The target is a DUF1883 domain-containing protein.

Target sequence: MSNFIHSREFLSAGDIVIVECDHQCNVRVMDDANFQDYRRGGQHRYYGGFYQRLPARIAIPHDGYWNTTIDLGGGRANIRYNIGYLKNRAA

Starting minibinder sequence: MRVVVEFTYPVIDENGEEEPGSLSEVLNPDFTLEELKEAIEEAKEDLEELGADMDKVRVRIYLED

Here is the predicted structure of the unmutated complex.
Amino acid sequence: MSNFIHSREFLSAGDIVIVECDHQCNVRVMDDANFQDYRRGGQHRYYGGFYQRLPARIAIPHDGYWNTTIDLGGGRANIRYNIGYLKNRAA
Amino acid sequence: MRVVVEFTYPVIDENGEEEPGSLSEVLNPDFTLEELKEAIEEAKEDLEELGADMDKVRVRIYLED
Repeated sequence: MSNFIHSREFLSAGDIVIVECDHQCNVRVMDDANFQDYRRGGQHRYYGGFYQRLPARIAIPHDGYWNTTIDLGGGRANIRYNIGYLKNRAA
Repeated sequence: MRVVVEFTYPVIDENGEEEPGSLSEVLNPDFTLEELKEAIEEAKEDLEELGADMDKVRVRIYLED
């Protein structure tokens, strides 16, 4: 299993994951099933990807628990980061 | 070695500005045509749920270690 930062949160369709990081990085957002497959090196699907510029804003398609990971593509550095969530509101 | 099928699509923010979005399917290199078909159909359903303009979706496939 690779080194990565991880946060798990229940989100609703239309919610937005906002990731801030002081270094270019991979940001992946996955439901529980795909996160388990990702951890064991299996087939999986994720939203996001590699970001040269932050913050990353990633919209959620379905209600459920979602997992956000941050990694440097095998590289190592001390980074400052934040994982936050914007809840979808009518007003 | 893995095969990535990446869908990119514009997402409209609250100011009406387009932001790039991405959904990726990671497949083993021995994937079947049926697995690929299912991955594409699931991606289409998710993108439609997100409200993406399907005419603006772009797909690329690449290899990843």

All structures and outcomes here were computed from models of the interface, not measured.

## Round 1: positions 22, 26, 35, 43

The binder's substitutions were serine 22 to threonine, valine 26 to isoleucine, glutamate 35 to arginine and alanine 43 to threonine. Ser22 and Val26 had paired backbones with target Gly48 and His44, while the others grazed target Gln43 and Arg45. The variant ranked far worse, leaving the start as the running best. Pairing survived and Thr43 hydrogen-bonded to target Arg45, but other polar contacts with target Gly41, Gly48 and Arg57 disappeared. No single substitution could be blamed.

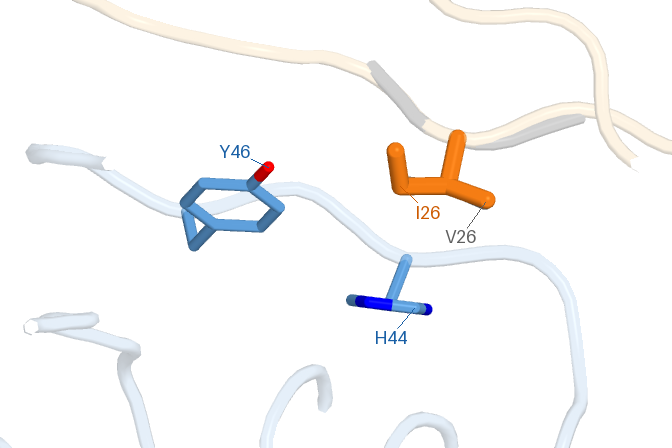
Valine 26 to isoleucine beside target His44 and Tyr46, with the old side chain gray, the new orange and target residues blue. Dashes in these pictures mark polar contacts in a single prediction; the description keeps to bonds found in a majority of the models.

## Round 2: positions 21, 27, 42, 48

This round combined glycine 21 to histidine, leucine 27 to phenylalanine, glutamate 42 to threonine and glutamate 48 to leucine. Leu27 had rested on target Gln43 and Glu42 had brushed target Arg45. The combination ranked better and became the running best. Phe27 still met target Gln43, Thr42 settled against target Arg45, and binder Glu25 gained a hydrogen bond to target Gln43. A closer fit there may have helped, though no substitution was isolated.

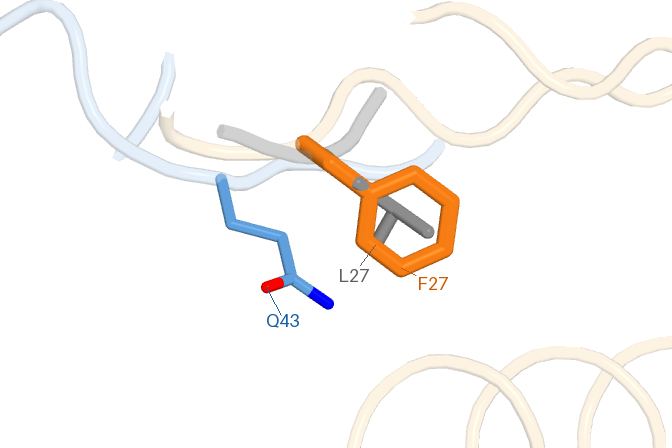
Leucine 27 to phenylalanine beside target Gln43.

## Round 3: position 25

Glutamate 25 to arginine replaced a residue that salt-bridged target Arg45 and hydrogen-bonded to target Gln43. It was predicted to be highly damaging. The binder docked differently, with Arg25 meeting target Glu20 and Asn82. Repulsion from target Arg45 probably disfavored the original placement.

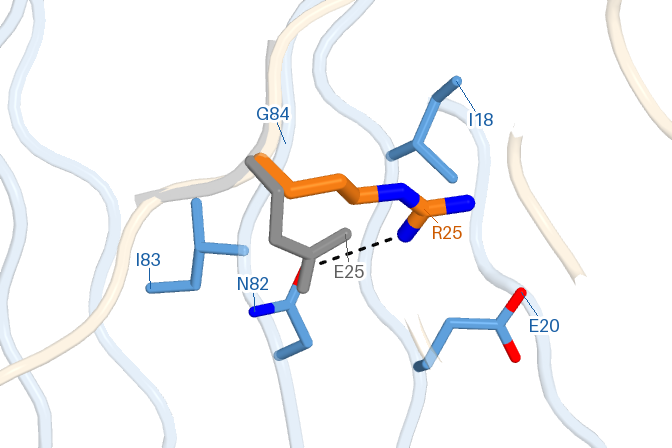
Glutamate 25 to arginine near target Glu20 and Asn82, with the earlier binder overlaid on the variant's pose.

## Round 4: position 26

Valine 26 to glutamate altered a strand residue lying against target His44 and Tyr46. The result was a much poorer predicted binder. Glu26 salt-bridged target Arg28 but left target Tyr46, and binder Asn28 lost target Gln43. Partly burying a carboxylate beside these rings may have cost more than the bridge returned.

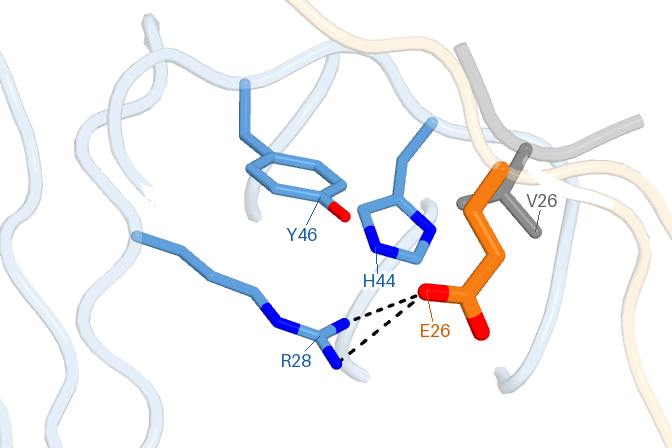
Valine 26 to glutamate with target Arg28, His44 and Tyr46.

## Round 5: position 2

Arginine 2 to tyrosine exchanged a side chain that hydrogen-bonded to the target backbone at Gly41 and Gly42. It was predicted to impair binding severely. Tyr2 only skimmed that loop, and nearby bonds to target Gln43 vanished. Arginine's reach and flexibility likely suited the loop's carbonyls better.

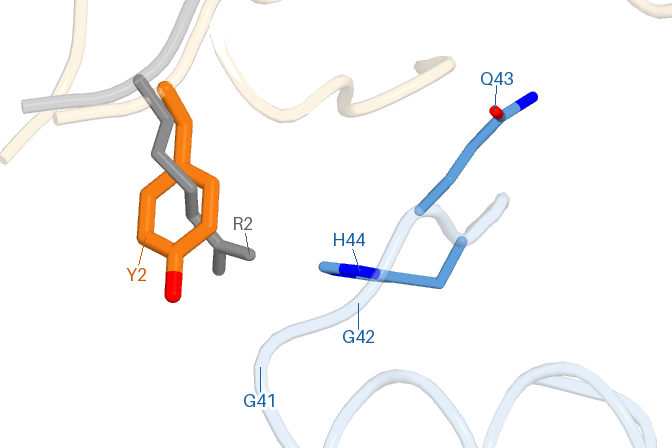
Arginine 2 to tyrosine near target Gly41 and Gly42.

## Round 6: position 9

Tyrosine 9 to isoleucine changed a first-strand residue in faint contact with target Tyr47. The design ranked far worse. Ile9 made no lasting target contact, and binder Asn28 lost target Gln43. The ring may have supported the binder's fold, but the contacts did not clearly explain the drop.

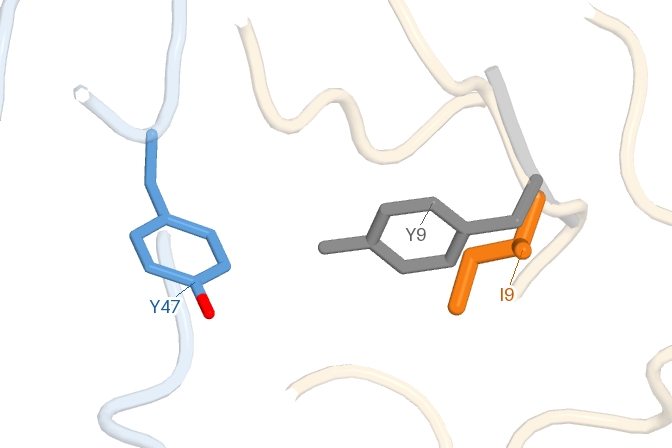
Tyrosine 9 to isoleucine near target Tyr47.

## Round 7: position 64

Glutamate 64 to lysine reversed a third-strand charge that grazed target Tyr46. It was predicted to improve binding and joined the running best. Lys64 sat near the similarly charged target Arg28, and binder Arg2 lost its bond to target Gly42, so the contacts did not explain the gain.

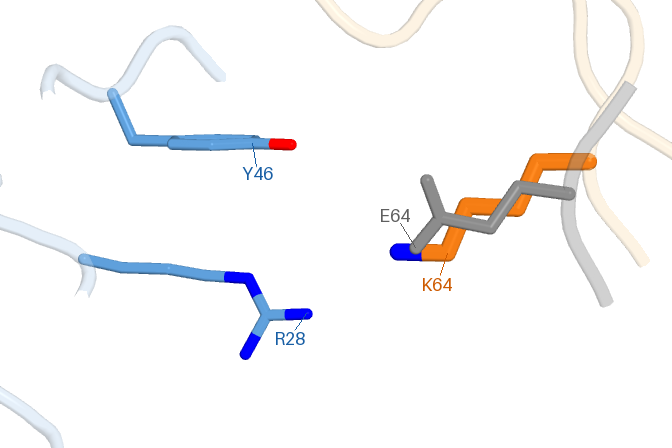
Glutamate 64 to lysine near target Arg28 and Tyr46.

## Round 8: positions 24, 26, 27, 28

Serine 24 to aspartate, valine 26 to alanine, phenylalanine 27 to lysine and asparagine 28 to serine came together. The old residues had lined target Gly42, Gln43, His44 and Tyr46. The set was predicted to be very harmful. The binder could not be placed reliably, so a weakened pairing strand was only a possible explanation.

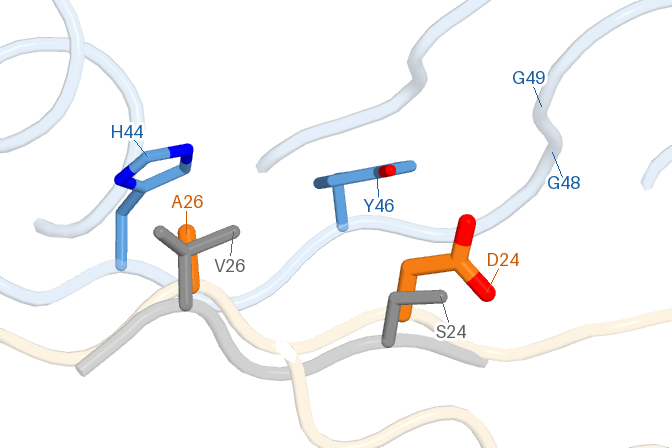
Serine 24 to aspartate and valine 26 to alanine, overlaid on the earlier pose beside target His44 and Tyr46.

## Round 9: positions 24, 28, 39, 46

The substitutions were serine 24 to glutamate, asparagine 28 to histidine, alanine 39 to histidine and aspartate 46 to tyrosine. Ser24 had paired with target Tyr46, Asn28 and Ala39 had adjoined target Gln43, and Asp46 had salt-bridged target Arg45. This variant ranked much worse. The binder shifted, pairing Glu24 with target Tyr85, perhaps because several original anchors went at once.

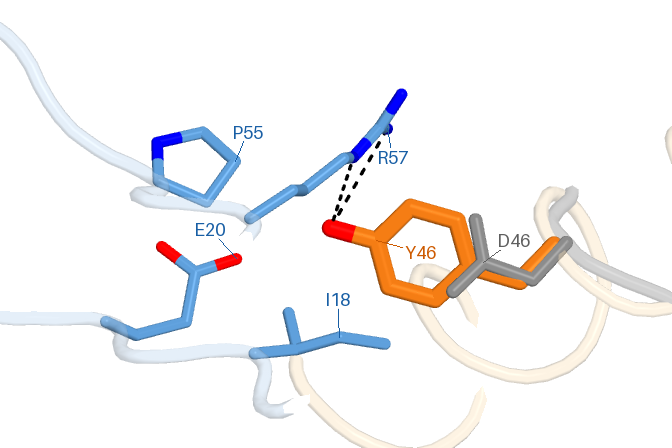
Aspartate 46 to tyrosine near target Ile18 and Arg57, with the earlier binder overlaid on the variant's pose.

## Round 10: positions 26, 28, 39, 64

Valine 26 to phenylalanine accompanied asparagine 28 to glutamine, alanine 39 to glutamine and lysine 64 to methionine. Val26 had paired with target His44, Asn28 and Ala39 had met target Gln43, and Lys64 had neighbored target Arg28. Together they were predicted to impair binding greatly. No dependable placement emerged, though larger side chains may have crowded the site.

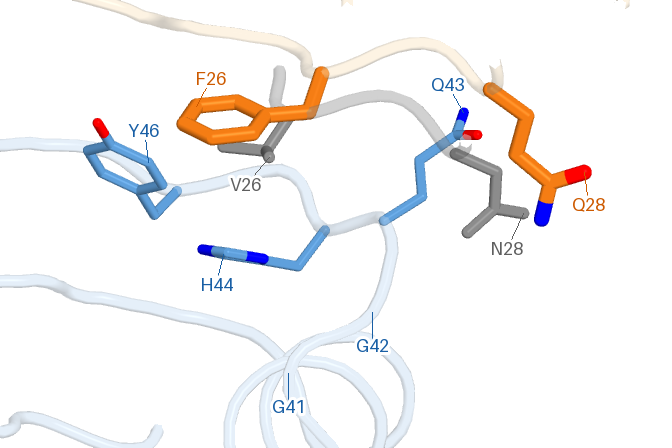
Valine 26 to phenylalanine and asparagine 28 to glutamine with target Gln43, His44 and Tyr46.

## Round 11: position 46

Aspartate 46 to valine replaced a helix residue that salt-bridged target Arg45, hydrogen-bonded to target Tyr47 and touched target Pro61. It gave a far poorer predicted binder. Val46 merely leaned on target Tyr47, and binder Leu50 lost target Ala59 and Ile60. The carboxylate probably held the helix in place.

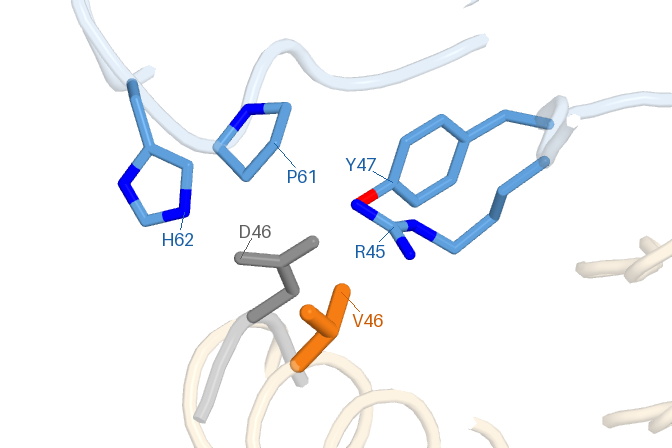
Aspartate 46 to valine with target Arg45, Tyr47 and Pro61.

## Round 12: positions 9, 21, 24, 27

This round joined tyrosine 9 to tryptophan, histidine 21 to serine, serine 24 to phenylalanine and phenylalanine 27 to asparagine. Their respective target contacts had been Tyr47 (faintly), Arg57, Tyr46 and Gln43. The design ranked worse. The new rings added packing along target Tyr47 to Gly49, but lost hydrogen bonds to the backbones of target Arg57 and Gln43 may have outweighed it.

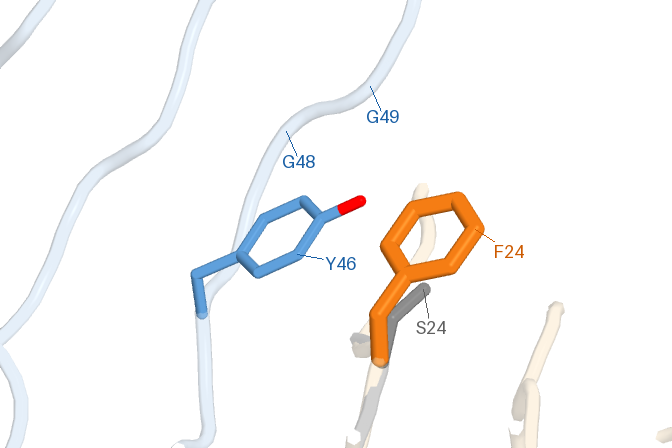
Serine 24 to phenylalanine beside target Tyr46, Gly48 and Gly49.

## Round 13: positions 2, 22, 28, 49

Arginine 2 to serine came with serine 22 to alanine, asparagine 28 to histidine and glutamate 49 to leucine. These had contacted target Gly41, Gly48, Gln43 and Pro61, respectively. The set was predicted to be strongly damaging. Ala22 kept its backbone pairing, but Ser2 and His28 made no stable contact, suggesting that releasing the target's loop was costly.

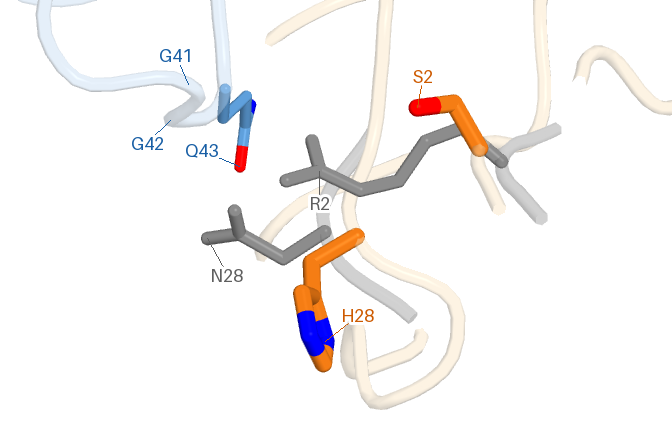
Asparagine 28 to histidine and arginine 2 to serine near target Gly41, Gly42 and Gln43.

## Round 14: positions 28, 44, 49, 65

The binder received asparagine 28 to tyrosine, lysine 44 to arginine, glutamate 49 to leucine and aspartate 65 to asparagine. Only Asn28 and Glu49 had engaged the target, the former at Gly42 and Gln43, the latter at Pro61. The variant ranked far worse. Tyr28 bonded to the backbone of target Gly41, but both it and binder Glu25 lost target Gln43, while Leu49 scarcely reached target Pro61. Either loss could have contributed.

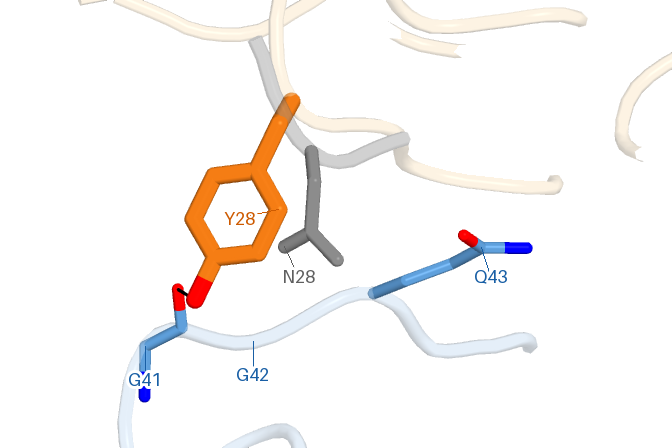
Asparagine 28 to tyrosine beside target Gly41, Gly42 and Gln43.

## Round 15: position 35

Glutamate 35 to tyrosine altered a helix residue that brushed target Gln43. It was predicted to be very harmful. Tyr35 rested against that glutamine and no contact was lost, leaving the result unexplained.

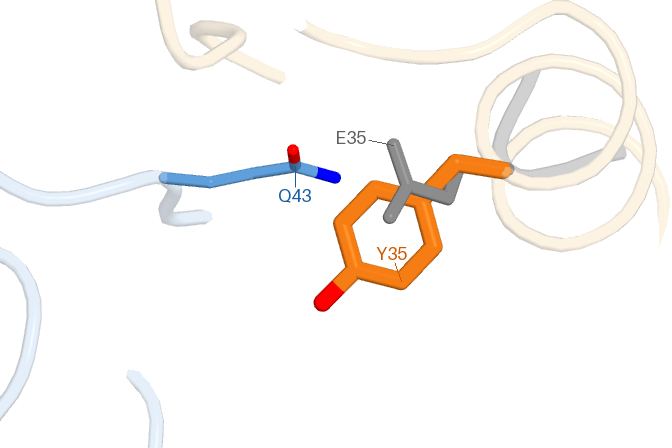
Glutamate 35 to tyrosine beside target Gln43.

## Round 16: positions 2, 46, 50, 64

Arginine 2 to serine, aspartate 46 to valine, leucine 50 to methionine and lysine 64 to phenylalanine were combined. Arg2 had bonded to target Gly41, Asp46 had bridged target Arg45, Leu50 had covered target Tyr47 and Ala59 to Pro61, and Lys64 had neighbored target Arg28. This was a much poorer predicted binder. Both polar links disappeared, and Met50 missed target Ala59 and Ile60. Given round 11, Val46 alone may have accounted for the drop.

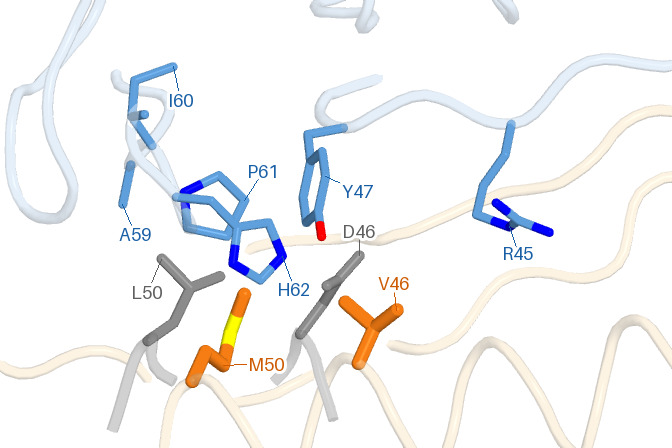
Leucine 50 to methionine and aspartate 46 to valine with target Arg45, Tyr47 and Pro61.

## The overall best design

The best design came from round 7 and ranked better than the start. It carried glycine 21 to histidine, leucine 27 to phenylalanine, glutamate 42 to threonine, glutamate 48 to leucine and glutamate 64 to lysine.

Final sequence: MRVVVEFTYPVIDENGEEEPHSLSEVFNPDFTLEELKEAIETAKEDLLELGADMDKVRVRIYLKD

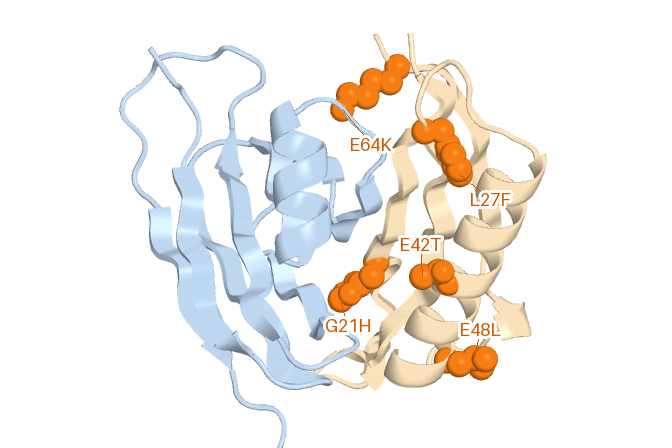
The final complex, with the target pale blue, the binder pale orange and side chains differing from the start as orange spheres.

## What the predictions favored

The predictions favored a binder strand pairing Ser22, Ser24 and Val26 with the backbone of target Gly48, Tyr46 and His44, with a compact nonpolar side chain at 26. Single substitutions supported acids at binder positions 25 and 46 around target Arg45, arginine at 2 reaching target Gly41, and tyrosine at 9. Lysine was preferred to glutamate at 64, for unclear reasons. Evidence for binder Phe27 and Asn28 at target Gln43, and for binder Leu50 on the target's nonpolar patch around Ile60, came only from combined substitutions.

The predictions disfavored reversing the binder's charge at 25, removing it at 46, adding an acid at 26 or placing tyrosine at 35. Extra aromatic packing did not make up for lost polar contacts.